Shaping a minibinder against an alphaproteobacterial group 1 glycosyl transferase

This site posed a problem of mixed chemistry. The target, a group 1 glycosyl transferase from Alphaproteobacteria, presented greasy helical surfaces beside charged side chains and exposed loop backbone, so a binder had to cover hydrocarbon without stranding polar groups. All structures and binding effects described here were computed, not measured.

Target sequence: MRRKRIVVIASLTRSLVNFRLELLKAMVAAGHEVIALAPDNDGQAIARLGAIGVSFQQIPMARTGTNPLADLRTLKTLYRLMRRLAPDIVLPYTMKPIIYGGLAARLAGVPRRFALFTGFGFIFSGSVTGLRATVLRRLSIGLYRSALKGCEAVFAYNEADALDIRRHRMVSATTPVIKVAGSGVDLTLFAASRPPPGPPIFLLIARLLREKGIAEFAAAARILKAKHRTARFQILGPFDPSPLSISKAEMDQWTREGAVEYLGETHDVSPYLTASTVFVLPSYYREGIPRSALEALSTGRPIITTNAPGCQETVVDGENGFRVEPRDVNALAAAQRAFLEDEELAAKMGANSRKLAEERFDVHKVNHTLLEAMGL

Starting binder, 70 residues: DEDIEEIKRRLGSPETLALLLFNFPINYFAYSSGYAPSKSKYFYSEQDEEIAVLAEDGEEDAEAFEKLLR

Structure prediction before any mutation:
Amino acid sequence: MRRKRIVVIASLTRSLVNFRLELLKAMVAAGHEVIALAPDNDGQAIARLGAIGVSFQQIPMARTGTNPLADLRTLKTLYRLMRRLAPDIVLPYTMKPIIYGGLAARLAGVPRRFALFTGFGFIFSGSVTGLRATVLRRLSIGLYRSALKGCEAVFAYNEADALDIRRHRMVSATTPVIKVAGSGVDLTLFAASRPPPGPPIFLLIARLLREKGIAEFAAAARILKAKHRTARFQILGPFDPSPLSISKAEMDQWTREGAVEYLGETHDVSPYLTASTVFVLPSYYREGIPRSALEALSTGRPIITTNAPGCQETVVDGENGFRVEPRDVNALAAAQRAFLEDEELAAKMGANSRKLAEERFDVHKVNHTLLEAMGL
Amino acid sequence: DEDIEEIKRRLGSPETLALLLFNFPINYFAYSSGYAPSKSKYFYSEQDEEIAVLAEDGEEDAEAFEKLLR
Repeated sequence: MRRKRIVVIASLTRSLVNFRLELLKAMVAAGHEVIALAPDNDGQAIARLGAIGVSFQQIPMARTGTNPLADLRTLKTLYRLMRRLAPDIVLPYTMKPIIYGGLAARLAGVPRRFALFTGFGFIFSGSVTGLRATVLRRLSIGLYRSALKGCEAVFAYNEADALDIRRHRMVSATTPVIKVAGSGVDLTLFAASRPPPGPPIFLLIARLLREKGIAEFAAAARILKAKHRTARFQILGPFDPSPLSISKAEMDQWTREGAVEYLGETHDVSPYLTASTVFVLPSYYREGIPRSALEALSTGRPIITTNAPGCQETVVDGENGFRVEPRDVNALAAAQRAFLEDEELAAKMGANSRKLAEERFDVHKVNHTLLEAMGL
Repeated sequence: DEDIEEIKRRLGSPETLALLLFNFPINYFAYSSGYAPSKSKYFYSEQDEEIAVLAEDGEEDAEAFEKLLR
């Protein structure tokens, strides 16, 4: 394999470690030079990239304040960087890296250009409406079209995002739109185990945004605990002060009622997944593919989620869990009740979850698809 | 700046205008819609991370704009 210089562009340095580390390692192991670009200076993340042989360079992409000319300066800086580095391949991911990095790479004449859509962006979510949202969507589409002009291929995490890339004509009809199974999951780090014996434990792992269905989870727990007092409903994830988030007061009320248990936040979800019976993510948020659901699949836990794009990819309905309509508390409760009324269901569906992870979501298989498509 | 003028020429007027109209509004829209900034948290989903970064940029832009008005 001929050595290539590969530039990967992110909007946050920690993202490269959290979601891309195994991909970057695979590129280096294949003999390539990998240069990571991001706008923030996270010393710990940069050190981890260096430890796997990935060099890092900080770039100006964060913001402008009130000076729109700084956006052109950002593009100029990236253009000069692309010319100086002369990479063989550029792989930006997320909205701003794709737009700014893609434009800079195209203008600089980078020969092989790709883009990774890890989700389609909040502005394209069904819950984001209004004239401002519509104008910003149209601007974003135009900028995507310009940045991706003549690119070799793009990657998307789910069918809905792939179809939207086509529908908005973000790439030419002949440019491949390649589906990849999210970030993948490390099957060894998230080793399979049988669900623990005893009363079922339903676990939700998410940032405490309302769009993750946390209020619906709590409401379903209240319904179910009327007849299933020993069932436990656990929530793991950080609070935020915003009105889009679940407030501490709301969580305190639900815990005082005995409906749910709040576990705080963590950098390591594995012990919580291992201790749980069923993973529940009743999100109506357009997820890409949620990493926590992949980790639950690998651990061998049934999944209850919604038909939202990205979420629905983690469940074959009735085989490894259930898909319910978003915001439908009664449907959520009914899906959870199935595990309360059949003691063998979690182990049976959990085994199917692990099989699905091994077949479709193994991080090494996901990364092989990416590398093969980029001729790496 | 010569490089900026070359970029504007190669990009074209519609794309240049779109770019100038994009960054601050998208950041501010994320922030003003109430999405939580991404100060120092770990993420359980890649989409959460992207939105939080945009909201953090929008918070900084809003603070800068307030100082400008004083």

The binder's first two helices lay against target residues including L72, M95 and L143, followed by a long loop and a third helix running past target F19, F122 and R63. Each trial was compared with the reference, meaning the best design up to that point.

Trial 1 made the binder substitutions K8->A and I51->V, and the ranking barely moved. In helix 1, alanine gave up the lysine's contact with target L72, while in helix 3 valine still reached target F122. Both positions appeared to tolerate trimming, but the starting design remained the reference.

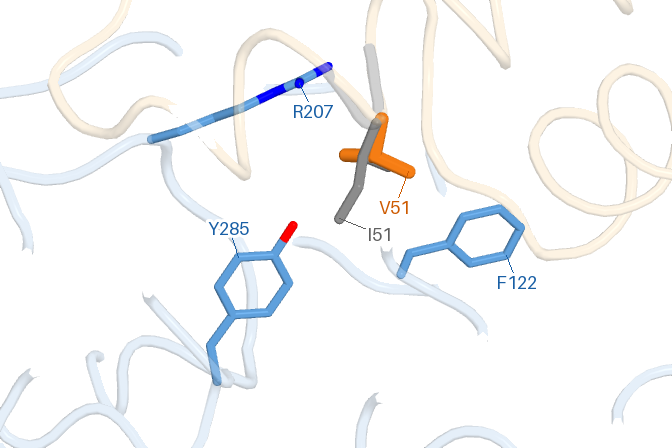
I51->V near target F122, R207 and Y285, with the old side chain gray, the new one orange and the target's residues blue. Throughout, dashed lines are the polar contacts of just the one model drawn; a bond that most other predictions lack is treated as absent in the text.

Trial 2 combined D3->E, L20->M and F43->P, and the predicted effect was positive. Glutamate in helix 1 kept the salt bridge to target R80 and also packed against that residue. In helix 2, the flexible methionine added target L69 to the leucine's partners, P68 and L72. Proline in the loop touched target N18 as well as F19 and may have stiffened the backbone. Any of the three could have helped, and all were carried forward.

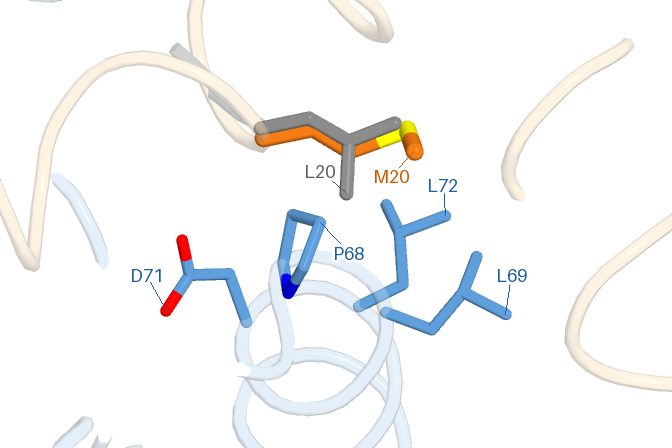
L20->M beside target P68, L69, D71 and L72.

With Y42->W and E46->F in trial 3, predicted affinity fell sharply. Binder E46, in helix 3, had formed a salt bridge with target R20 and a hydrogen bond with Y157, while loop residue Y42 had hydrogen-bonded to target E295. The pose shifted, leaving tryptophan against target R207 and P238 and phenylalanine around I205 and A206. New packing apparently could not replace the polar anchors, and the pair was dropped.

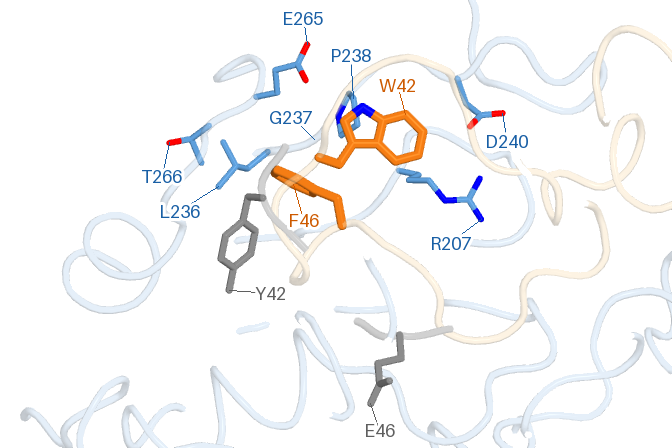
E46->F and Y42->W, with the old binder laid onto the new pose, near target R207, P238 and E265.

Trial 4, F22->M with P43->V, ranked worse and was discarded. In helix 2, methionine stayed against target I99 and L143 but traded M95 for Y100. Valine in the loop retained target F19 and lost N18. Removing either the broad aromatic ring or proline's constraint could have been responsible.

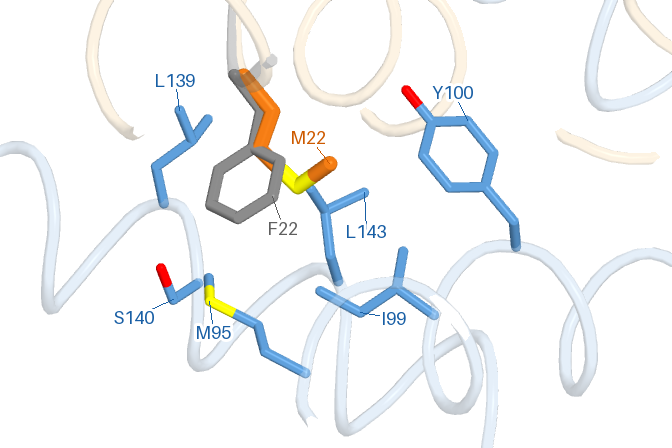
F22->M among target M95, I99, Y100 and L143.

L21->M, E49->D and L68->I in trial 5 left predicted affinity essentially unchanged. Binder position 21 only grazed target L139 either way, and position 68 stayed on target T66. The shorter acid at 49 exchanged a hydrogen bond to target N18 and packing on F19 for a salt bridge to R14 and packing on L12, possibly an even trade. The reference stood.

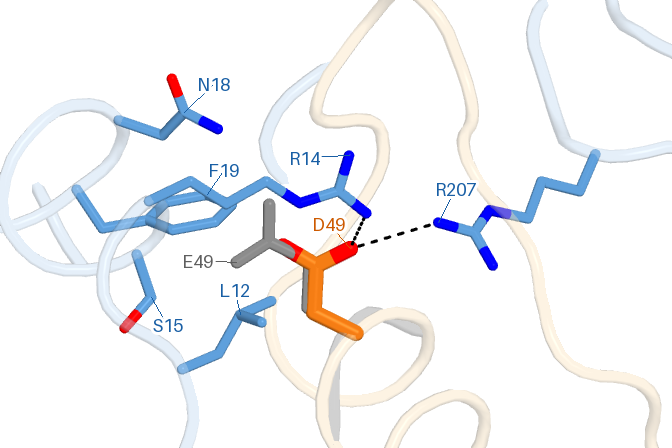
E49->D near target L12, R14, N18 and F19.

The calculation favored trial 6, P25->V with V53->Q. Proline in helix 2 had scarcely reached target L136, whereas valine settled against L139. Glutamine in helix 3 gave up valine's packing on target L12 and only brushed its neighbors. Replacing a proline, which cannot donate a helical hydrogen bond, was a plausible source of the gain, though it was not tested alone. Both substitutions entered the reference.

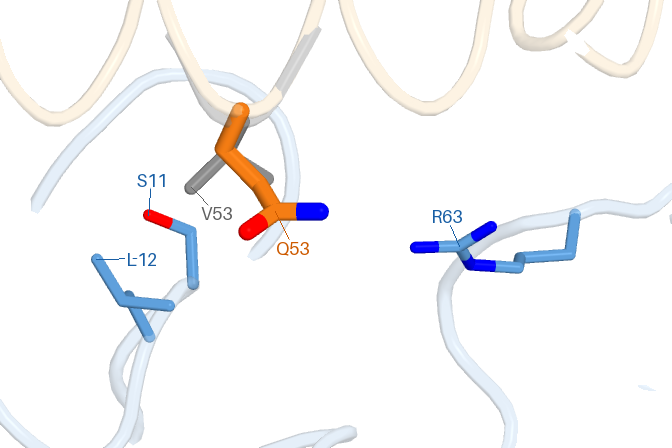
V53->Q near target S11, L12 and R63.

Trial 7 introduced A30->L and E46->Y and ranked far worse. Tyrosine lost the glutamate's bonds to target R20 and Y157 and made only glancing contact with F19. Leucine in helix 2, despite its size, engaged target F122 less than alanine had. Neither was kept. A second large setback with an aromatic at 46 suggested that the carboxylate mattered, although both came with another substitution.

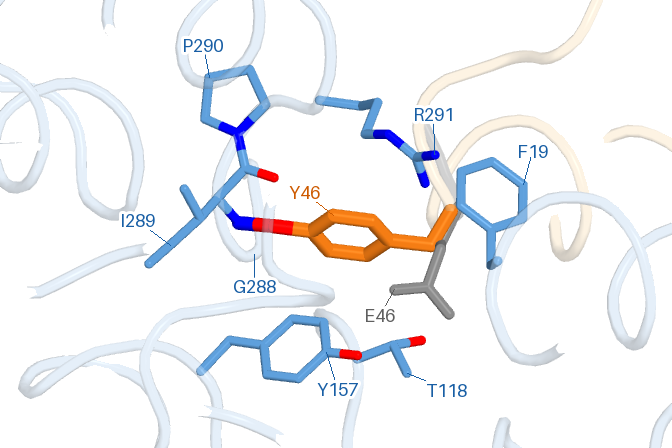
E46->Y near target F19, T118 and Y157.

For D1->E, G34->L and P37->Q in trial 8, the predicted effect was strongly negative. The binder's first residue lost its salt bridge to target K76. In the loop, leucine preserved the backbone hydrogen bond to target S242, and glutamine, like proline, barely met R207. These contacts hardly explained so large a drop, but glycine and proline may have been setting the loop's shape. The reference was retained.

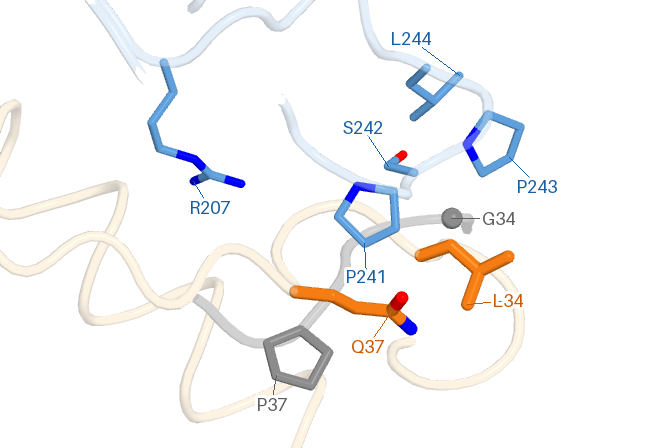
G34->L and P37->Q beside target R207, P241 and S242.

Trial 9 tried K8->I, Q47->A and D61->A, with a neutral predicted effect. Isoleucine maintained contact with target L72. In helix 3, alanine at 47 swapped target G119 and Y285 for E287, and alanine at 61 gave up packing on target G65. None of the original side chains seemed essential, but the substitutions were not adopted.

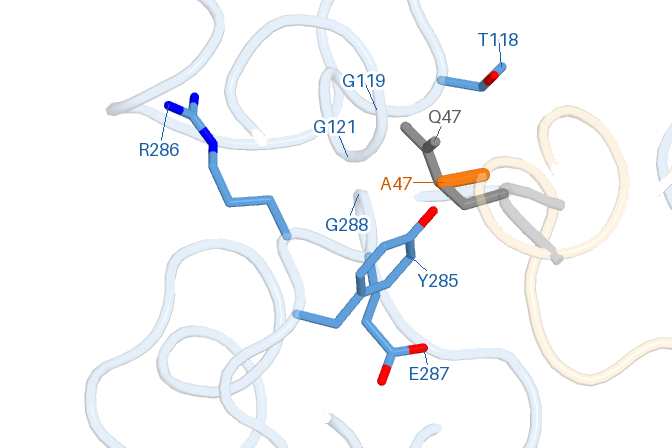
Q47->A near target G119, Y285 and E287.

F22->I with I51->Y, in trial 10, was heavily disfavored by the calculation. The binder's phenylalanine had spanned target M95, K96, I99, Y100, L139 and L143, but isoleucine reached only L139 and L143. Tyrosine kept the packing on target F122 and Y285 and added a hydrogen bond to the F122 backbone. An underfilled pocket at 22 would agree with the methionine result, though tyrosine's bulk may also have hurt. Both were set aside.

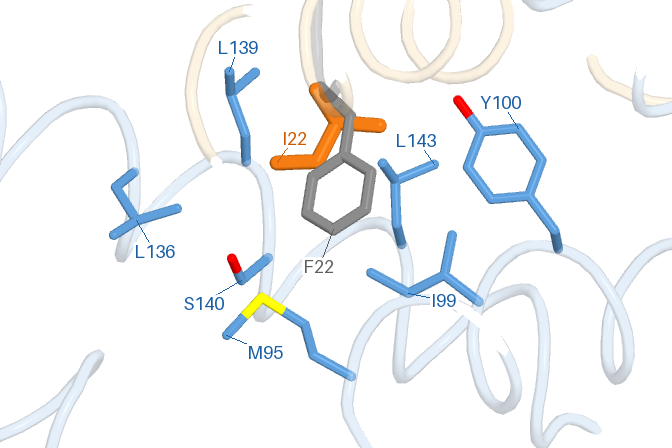
F22->I among target M95, I99, Y100, L139 and L143.

Predicted affinity fell steeply in trial 11, which made I26->W and S45->W. The pose moved, and tryptophan at 26, in helix 2, kept target M95 and L136 but exchanged F122 for K96 and I123. At loop position 45, serine had lightly touched target F19, K212 and E287, while tryptophan found no stable partner. One or both rings were probably too large, and neither was carried forward.

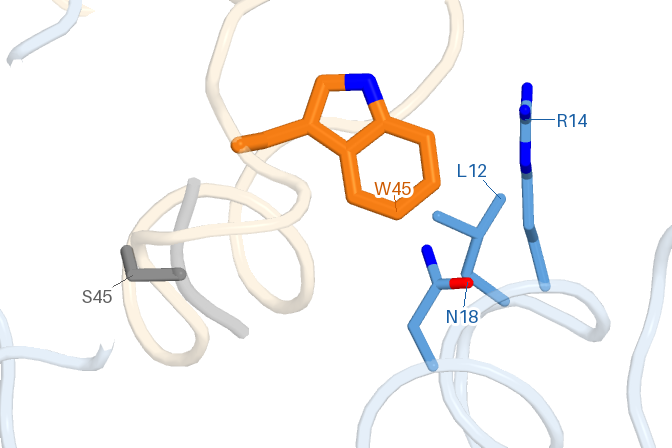
S45->W, with the old binder laid onto the new pose, near target L12, R14 and N18.

Trial 12 paired Y44->F with D61->Q and ranked better. Phenylalanine in the loop kept target I205, A206 and P238, added R207 and formed a backbone hydrogen bond with R291. Shedding the hydroxyl may have suited this largely nonpolar patch. Glutamine packed on target T64 and hydrogen-bonded to the G65 backbone, which neither the reference's aspartate nor alanine had done. The contributions could not be separated, and both joined the reference.

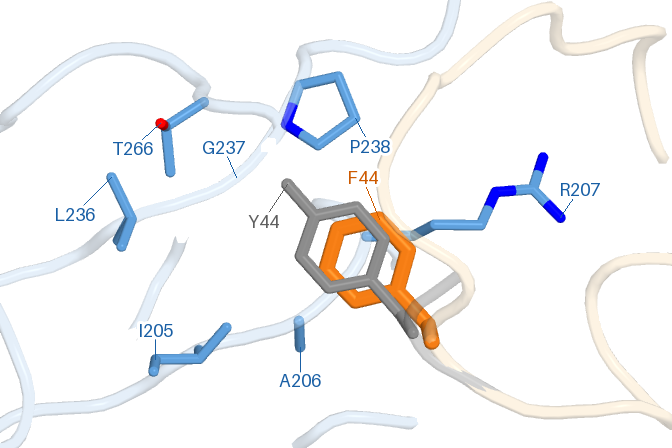
Y44->F against target I205, A206, R207 and P238.

Trial 13, E50->S with F65->R, lowered predicted affinity substantially. Both sat in helix 3. Serine lost the glutamate's hydrogen bond to the target M95 backbone and barely reached T94, while arginine abandoned the phenylalanine's contact with target T66. Binder N27 also lost its hydrogen bond to target K96. Either substitution could have loosened this region, so the reference was kept.

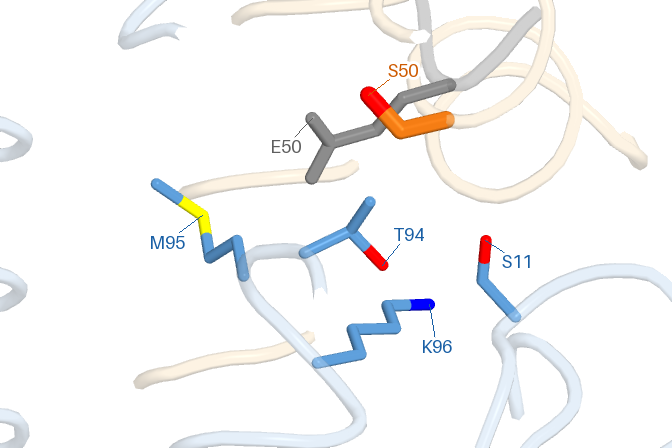
E50->S near target S11, T94, M95 and K96.

The best design was therefore that of trial 12, carrying D3->E, L20->M, P25->V, F43->P, Y44->F, V53->Q and D61->Q. It ranked far better than the start, and its interface was predicted with confidence.

Final binder: DEEIEEIKRRLGSPETLALMLFNFVINYFAYSSGYAPSKSKYPFSEQDEEIAQLAEDGEEQAEAFEKLLR

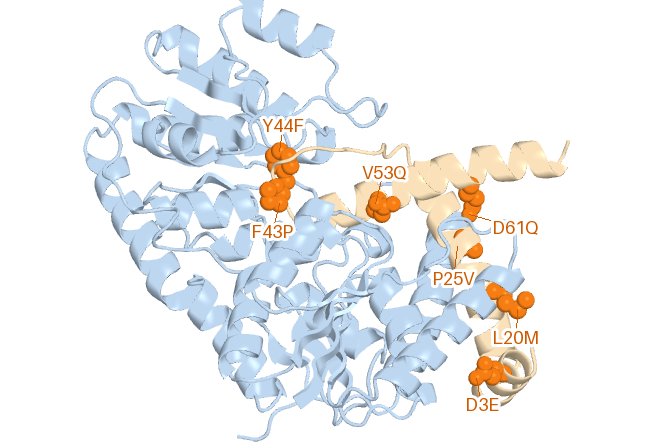
The whole final complex, with the target pale blue, the binder pale orange and side chains that differ from the start as orange spheres.

Since substitutions were tested in groups, advice on individual positions remains inference. The predictions favored a hydrophobic face on binder helix 2, with F22 filling the pocket around target M95, I99 and Y100, moderately sized V25 and I26 against L136, and a small residue at 30. In the loop, they favored G34, P37 and P43, with F44 on target I205 and A206. The preferred polar anchors were binder E46 to target R20 and Y157, E50 to the M95 backbone, Y42 to E295 and Q61 to the G65 backbone.

Binder positions 8, 21, 47, 49 and 68 tolerated the replacements tried. The predictions argued against designs that shrank F22, replaced E46 with an aromatic, put tryptophan at 26 and 45, or removed E50 and F65 together. They favored close nonpolar fit with the polar partnerships left intact.